A lysine juts from a loop beside a patch of phenylalanines on the target, a cold shock domain-containing protein from a Microbacteriaceae bacterium. The binder is a nanobody. All structures here are modeled, and every outcome is a prediction drawn from them rather than a measurement.

Target: MPTGHVKFFDNVKGFGFVQSDEGTEAFLHVSNLPDGTTDIKPGTRIEYSIVDSKRGAQVMTMRIIEVPESLEKKQRANARMKNEDLVILVEGLISALDKIRPGIEHGRLPEGASAEKLARLLRTLADQLHS

Starting nanobody: DVQLVESGGGLVNPGGSLRLSCAASGRTISNSLIGWFRQAPGKEREFVVAIYEGYTIKDAVSLEGRFTISRDNAKNTVYLQINSLRPEDTAVYYCASEGGRVRSYVGTDEAYAYWGQGTLVTVSS

Computed backbone of the complex, before any changes:
């Protein structure tokens, strides 16, 4: 099976192109990405098969060999906080929520910088639970 | 409403050249997939070449190197330069644009939602 890399992929339009190590190009449709994926980054290294038709080469099956180093590094760093850091986040959120509770009982919400900080912490925790 | 208008067709001698234009309105072509197709009398419509951003998508017809596609974003227009014209290049040439989601290979009619009326190229024998 040829190996190569993703030249581009547009996840809104659902297509892109790959290039073999020998320079041959093939069309890539979103339906032929690995199960459960709807996007793929340019530079991703792949092993793939093609249908060589009268209308041009088209990727039939593929698997990801290697993601770009900067993407792999960023994904690893953002995939999950260490347990110790997550505990710190949760403890901070408990404290912040406890401090605003009396105001909420009287119809008052935090405002300005306090509200923005609390919202960011809540979104951060939600991202950790959802991912 | 998206409209595509081809122009630049005509009668030419073998070995000559033509530049076809596809002027678009109702959308910006700079981020659109635009394809050129052709249909000779009595034949099925066939894919020639397409462009998306900085990428050219070629097929058997365009692999000979006689067809060059380009884009002028300021004029919202795609061009097809045809060199070394042959009698078998006689056809109605159509440009087409995707509708926001490309559902199949870009060399098929199903990949495109909007089509121009076509421009006739006749190469004398």
């Amino acid at each position: 099976m040829p190996t190569g890399h993703v030249k581009f992929f547009d996840n809104v339009k659902g297509f892109g192109f790959v290039q073999s190590d020998e320079g041959t190009e093939a069309f890539l449709h979103v339906s032929n990405l690995p199960d459960g994926t709807t996007d793929i980054k340019p530079g991703t290294r792949i092993e793939y098969s093609i249908v060589d038709s009268k209308r041009g080469a088209q990727v039939m099956t593929m698997r990801i060999i290697e993601v770009p180093e900067s993407l792999e590094k960023k994904q690893r760093a953002n995939a999950r906080m260490k347990n110790e850091d997550l505990v710190i986040l949760v403890e901070g959120l408990i404290s912040a929520l406890d401090k605003i509770r009396p105001g909420i009982e009287h119809g008052r919400l935090p405002e300005g910088a306090s509200a923005e900080k609390l919202a960011r912490l809540l979104r951060t925790l939600a991202d950790q639970l959802h991912s | 409403d998206v409209q595509l208008v081809e122009s630049g067709g005509g009668l030419v001698n073998p070995g000559g050249s033509l530049r076809l234009s596809c002027a678009a309105s109702g959308r910006t072509i700079s981020n659109s997939l635009i394809g050129w197709f052709r249909q000779a009398p009595g034949k099925e419509r066939e894919f020639v070449v397409a462009i998306y951003e900085g990428y050219t998508i070629k097929d058997a017809v365009s692999l000979e190197g006689r067809f060059t596609i380009s884009r002028d974003n300021a004029k919202n227009t795609v061009y097809l330069q045809i060199n070394s014209l042959r009698p078998e290049d006689t056809a109605v040439y159509y440009c087409a644009s995707e509708g926001g989601r490309v559902r199949s290979y870009v060399g098929t009619d199903e990949a495109y939602a909007y089509w121009g009326q076509g421009t006739l190229v006749t190469v004398s024998s």

Numbering runs sequentially along each chain, without an antibody scheme. The lysine is target Lys13, and the patch comprises Phe8, Phe15, Phe17 and Phe27. Mutated residues always belong to the nanobody.

## Candidate 1

Leucine 33 changes to arginine, tyrosine 105 to asparagine and valine 106 to tryptophan. Originally, Leu33 rests on target Phe15, Tyr105 on Phe27, Arg55 and Gln58, and Val106 on Phe27.

The candidate scores below the start, which is retained. No reliable pose emerges, but polar side chains may cover the phenylalanines poorly.

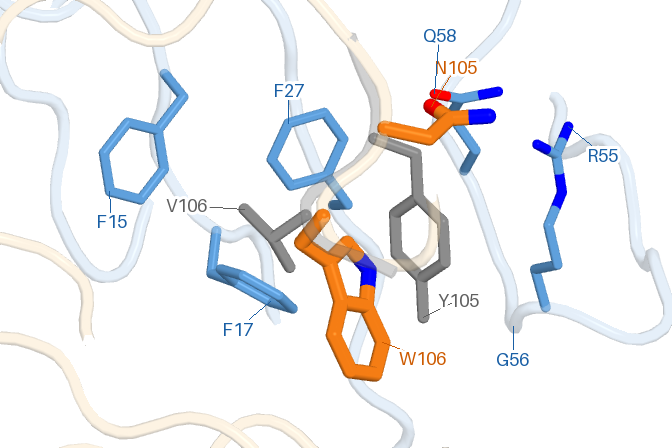
Tyrosine 105 to asparagine and valine 106 to tryptophan (old gray, new orange), with target Phe27, Arg55 and Gln58 in blue. Only one of the repeated predictions is pictured each time, with dashes for its possible hydrogen bonds; the text follows the consensus of the predictions, so the two can differ.

## Candidate 2

The mutations are serine 32 to glutamine, valine 102 to asparagine and valine 106 to serine. Ser32 grazes target Lys13, while the valines cover Phe15 and Phe27, respectively.

This set ranks worse than the start and is dropped. Its placement is uncertain; losing hydrophobic cover is a plausible cause.

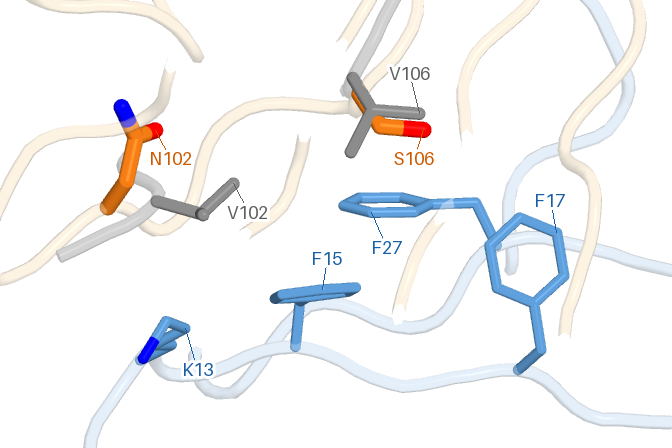
Valine 102 to asparagine and valine 106 to serine, near target Phe15 and Phe27.

## Candidate 3

The sole mutation is arginine 103 to serine, in CDR3. Arg103 makes a backbone hydrogen bond to target His29.

The change is predicted to be beneficial and is carried forward. Ser103 only brushes His29. Elsewhere, nanobody Phe47, Tyr52 and Ile57 gain contacts with target Arg55, Phe17 and Ala26, respectively, while nanobody Tyr105 leaves Arg55. The smaller residue may let the interface resettle.

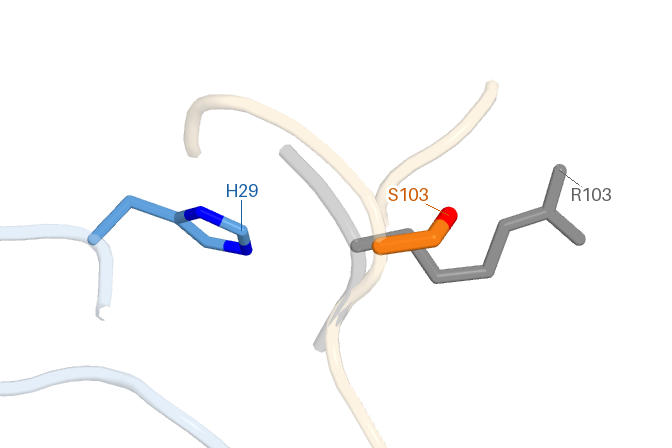
Arginine 103 to serine, beside target His29.

## Candidate 4

CDR3 changes from glutamate 98 to glutamine, glycine 100 to tyrosine and serine 104 to isoleucine. Glu98 forms a salt bridge with target Lys13; the others touch the target lightly.

The result scores far below candidate 3, with no dependable pose. Either the lost charge or the added bulk could be responsible.

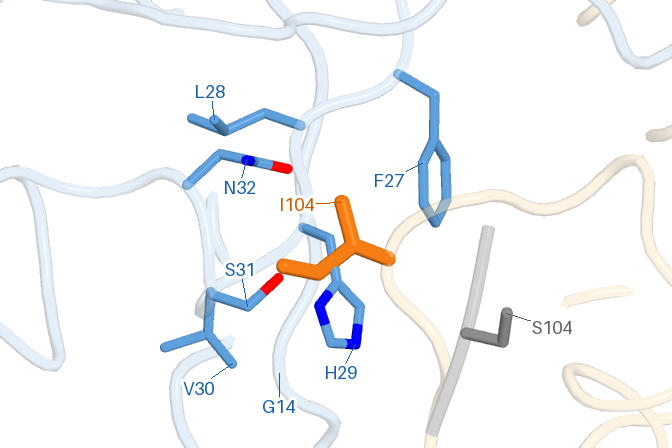
Serine 104 to isoleucine, near target Phe27 and His29.

## Candidate 5

Tyrosine 55 goes to leucine, isoleucine 57 to phenylalanine and glycine 100 to serine. In CDR2, Tyr55 lies against target Lys7, Phe8 and Phe17, and Ile57 against Phe17, Phe27 and their neighbors. Gly100 skims target Val12 and Lys13.

Relative to candidate 3, these are predicted to be strongly deleterious. The new contacts are unresolved, though side-chain shape may matter as much as hydrophobicity.

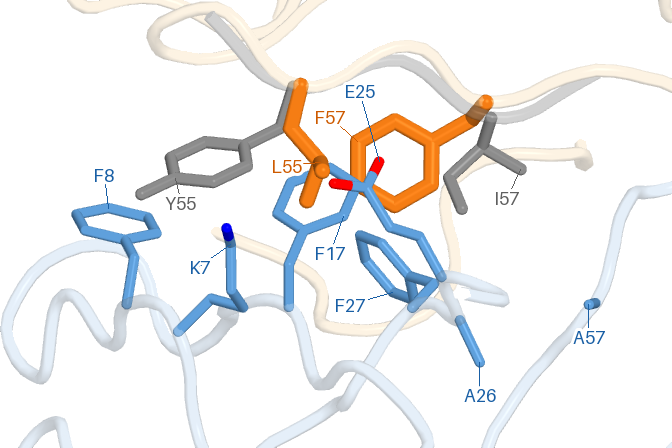
Isoleucine 57 to phenylalanine and tyrosine 55 to leucine, by target Phe8 and Phe17.

## Candidate 6

This candidate takes tyrosine 55 to asparagine, isoleucine 57 to valine and valine 106 to phenylalanine. All three originals sit on the target's aromatic patch.

It ranks far worse than candidate 3 and cannot be placed reliably. Smaller CDR2 residues may uncover the patch, or the new ring may crowd it.

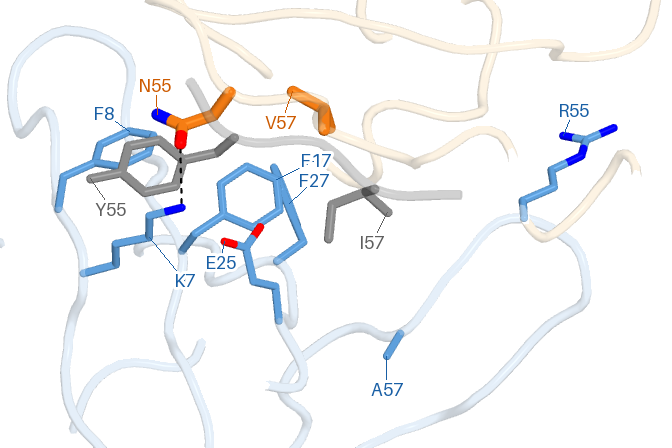
Isoleucine 57 to valine and tyrosine 55 to asparagine, by target Phe8 and Phe17.

## Candidate 7

Tyrosine 105 to aspartate is tried alone. The tyrosine contacts target Phe27, His29 and Gln58 and hydrogen-bonds to Asn32.

The mutation is predicted to be deleterious, so candidate 3 remains the best design so far. The pose is uncertain, but aspartate probably cannot match the ring's broad packing.

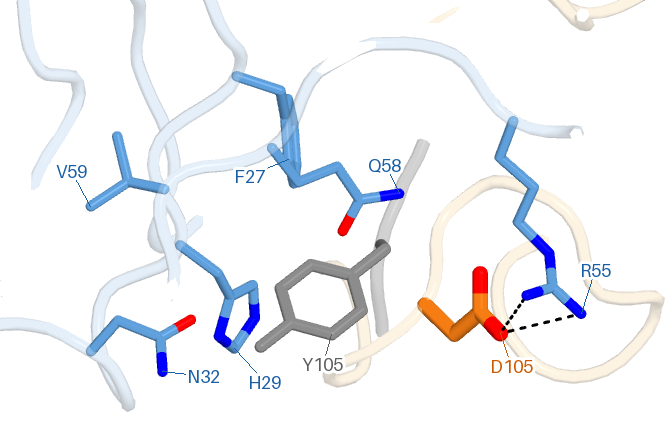
Tyrosine 105 to aspartate, with target Phe27, His29 and Gln58.

## Candidate 8

Tyrosine 105 to aspartate returns, with tyrosine 52 to phenylalanine and glycine 107 to arginine. Tyr52 covers target Phe8, Phe15 and Phe17 and hydrogen-bonds to Asp10. Gly107 shares a backbone hydrogen bond with target Arg55.

The trio scores far above candidate 3 and becomes the best design so far. In a shifted pose, Phe52 meets target Phe8, Asp10, Lys13 and Phe15, while Asp105 touches Phe27 and Gln58. Arg107 lies along target Phe17, Arg55 and Gly56, hydrogen-bonding to the backbones of Arg55 and Ala57. Its reach may offset the aspartate, which is unfavorable alone, but no single mutation can be credited.

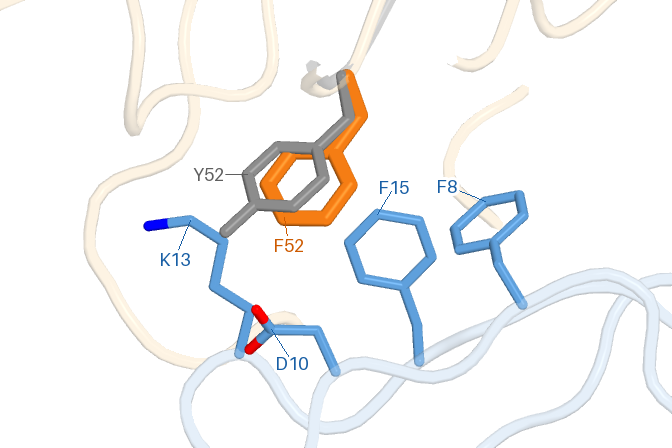
Tyrosine 52 to phenylalanine, among target Phe8, Asp10, Lys13 and Phe15.

## Candidate 9

Next come glutamate 98 to tryptophan, arginine 101 to tyrosine and glutamate 110 to phenylalanine. Glu98 pairs with target Lys13, Arg101 hydrogen-bonds to the target backbone at Asn11, and Glu110 has no lasting contact.

Against candidate 8, this ranks far worse and lacks a trustworthy pose. Aromatics probably substitute poorly for charged partners of the lysine's loop.

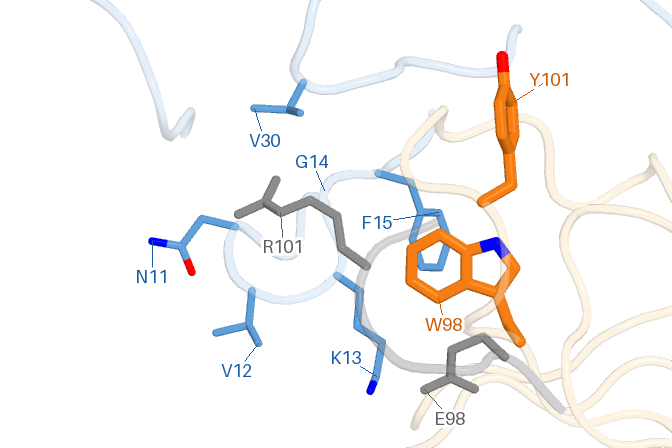
Arginine 101 to tyrosine and glutamate 98 to tryptophan, near target Asn11 and Lys13.

## Candidate 10

Valine 102 changes to isoleucine, valine 106 to isoleucine and threonine 108 to valine. Val102 touches target Phe15 and makes backbone hydrogen bonds to Lys13 and His29. Val106 nestles among target Phe15, Phe17 and Phe27, and Thr108 meets Arg55.

The candidate scores far below candidate 8. With no settled pose, one inference is that the valine sites lack room for extra carbon, though losing the threonine hydroxyl could also matter.

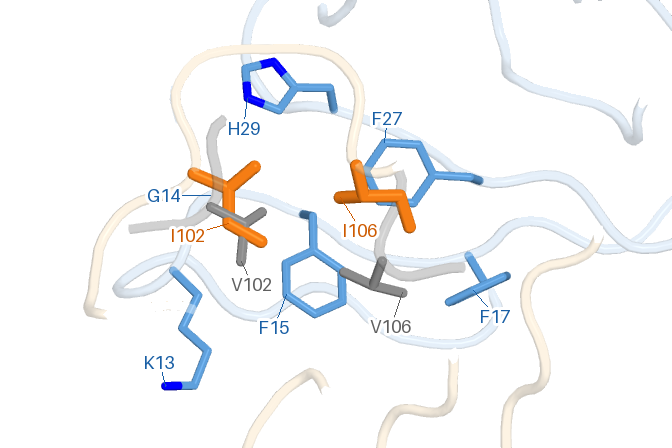
Valines 102 and 106 to isoleucine, against target Phe15, Phe17 and Phe27.

## Candidate 11

The mutations are phenylalanine 52 to glycine, tyrosine 55 to arginine and arginine 107 to leucine. Both rings contact target Phe8, and Arg107 bonds to the target backbone.

They are predicted to be highly deleterious relative to candidate 8. Placement is unclear, but removing both rings and the arginine's hydrogen-bond donors likely contributes.

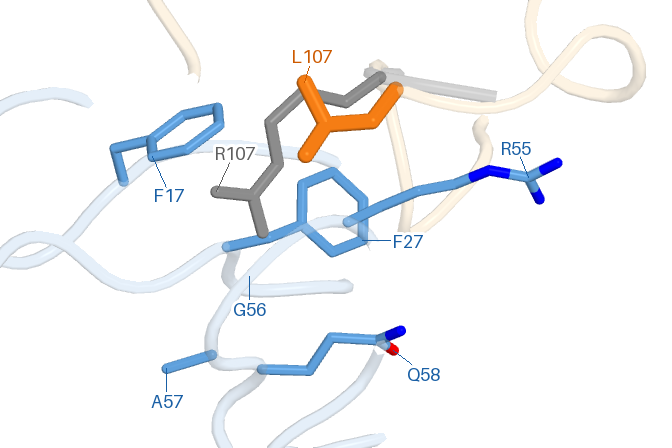
Arginine 107 to leucine, near target Phe17, Arg55 and Ala57.

## Candidate 12

Asparagine 31 goes to aspartate, aspartate 59 to arginine and serine 104 to alanine. Asn31, in CDR1, makes a backbone hydrogen bond to target Lys13. Asp59 grazes target Arg55, and Ser104 brushes Phe27 and His29.

This ranks better than candidate 8, and all three mutations are kept. Asp31 preserves the backbone bond, Arg59 has no stable partner, and Ala104 skims target Phe27. Nanobody Arg107 loses its packing against target Arg55. These contacts do not explain the gain.

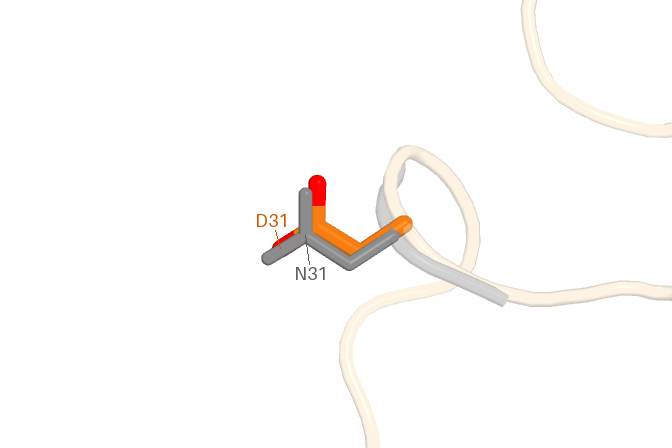
Asparagine 31 to aspartate, with no target residue near enough to draw.

## Candidate 13

This set takes leucine 33 to lysine, isoleucine 57 to tryptophan and glycine 100 to asparagine. Leu33 and Ile57 cover target Phe15 and Phe17, respectively, while Gly100 just reaches Lys13.

It scores far below candidate 12, without a clear pose. Charge or excess bulk over the aromatic patch may be the cause.

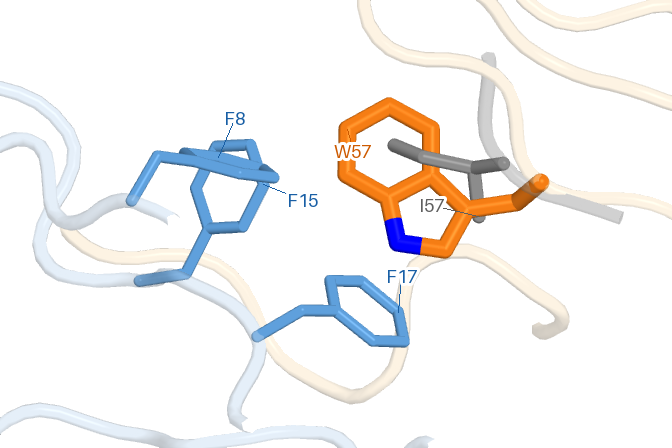
Isoleucine 57 to tryptophan, by target Phe8, Phe15 and Phe17.

## Candidate 14

Phenylalanine 52 reverts to tyrosine, alongside glutamate 53 to arginine and arginine 101 to serine. Phe52 rests on target Phe8 and Phe15, and Glu53 sits near the like-charged target Asp10. Arg101 hydrogen-bonds to the target backbone at Asn11 and Val12.

Despite removing an apparent repulsion, the candidate ranks far worse than candidate 12. Its contacts are unresolved; serine may be too short to replace Arg101.

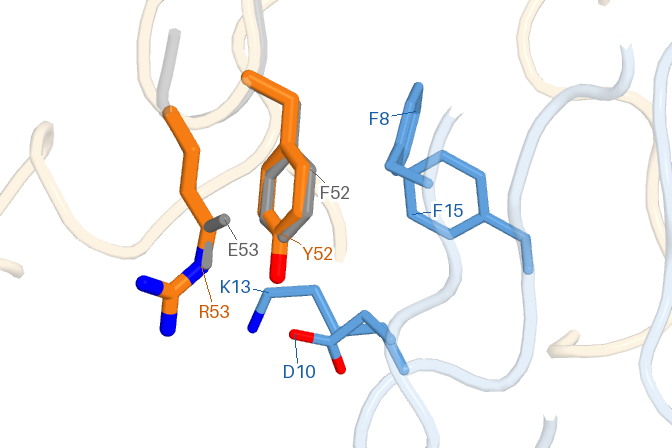
Phenylalanine 52 to tyrosine and glutamate 53 to arginine, near target Phe8 and Asp10.

## Candidate 15

Serine 32 changes to aspartate, tyrosine 55 to methionine and arginine 101 to leucine. Ser32 lightly touches target Lys13, Tyr55 leans on Phe8, and Arg101 holds the target's loop backbone.

Compared with candidate 12, the combination is predicted to be strongly deleterious. No pose is dependable, but the lost ring and hydrogen bonds are plausible reasons.

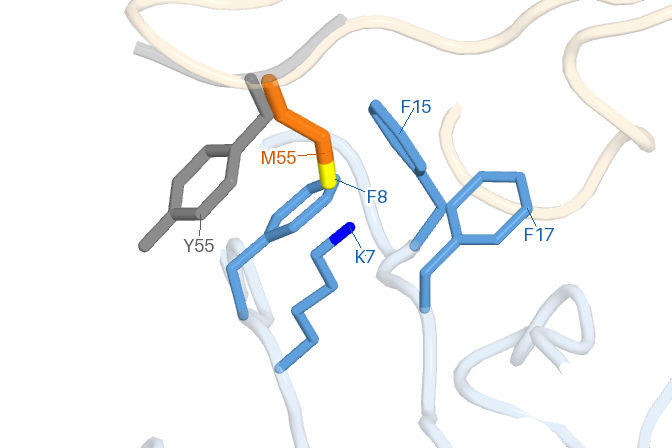
Tyrosine 55 to methionine, beside target Lys7 and Phe8.

## Candidate 16

Tyrosine 55 goes to glycine, arginine 101 to phenylalanine and valine 106 to proline. The originals engage target Phe8, the Asn11–Val12 backbone and the aromatic patch, respectively.

The result falls far below candidate 12 in score and has no reliable placement. Besides the lost interactions, proline may distort CDR3.

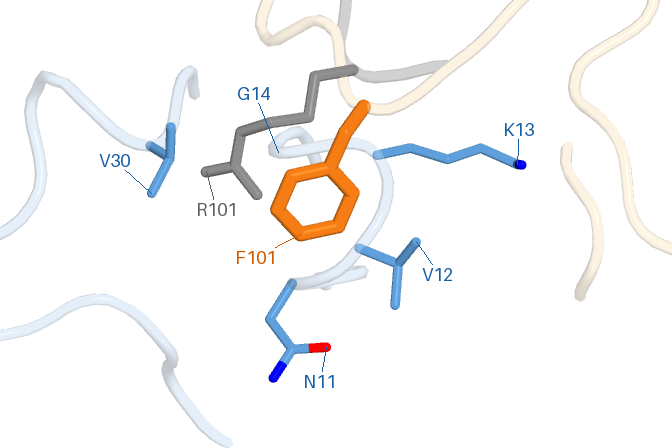
Arginine 101 to phenylalanine, near target Asn11, Val12 and Lys13.

## The resulting design

Candidate 12 is the overall best, ranking far better than the start with a confidently modeled interface. It carries Asp31, Phe52, Arg59, Ser103, Ala104, Asp105 and Arg107.

Final nanobody: DVQLVESGGGLVNPGGSLRLSCAASGRTISDSLIGWFRQAPGKEREFVVAIFEGYTIKRAVSLEGRFTISRDNAKNTVYLQINSLRPEDTAVYYCASEGGRVSADVRTDEAYAYWGQGTLVTVSS

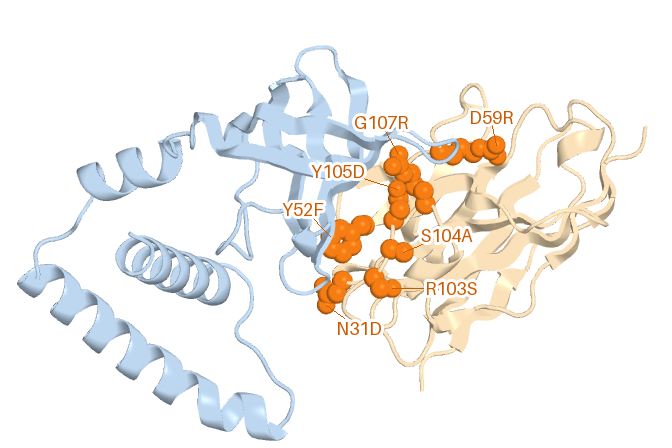
The final complex, with the target pale blue, the nanobody pale orange and side chains differing from the start as orange spheres.

The predictions favor closely fitted hydrophobic cover for the target's phenylalanines: rings at nanobody positions 52 and 55, aliphatic Leu33 and Ile57, and compact valines at 102 and 106. Around that patch they favor Glu98 opposite target Lys13, and arginines at 101 and 107 that donate hydrogen bonds to the target backbone.

Because most mutations come in groups, these preferences are inferences. The predictions suggest avoiding polar or oversized replacements at the aliphatic positions, removal of the CDR2 rings, and loss of the charged side chains that hold the target's Lys13 loop.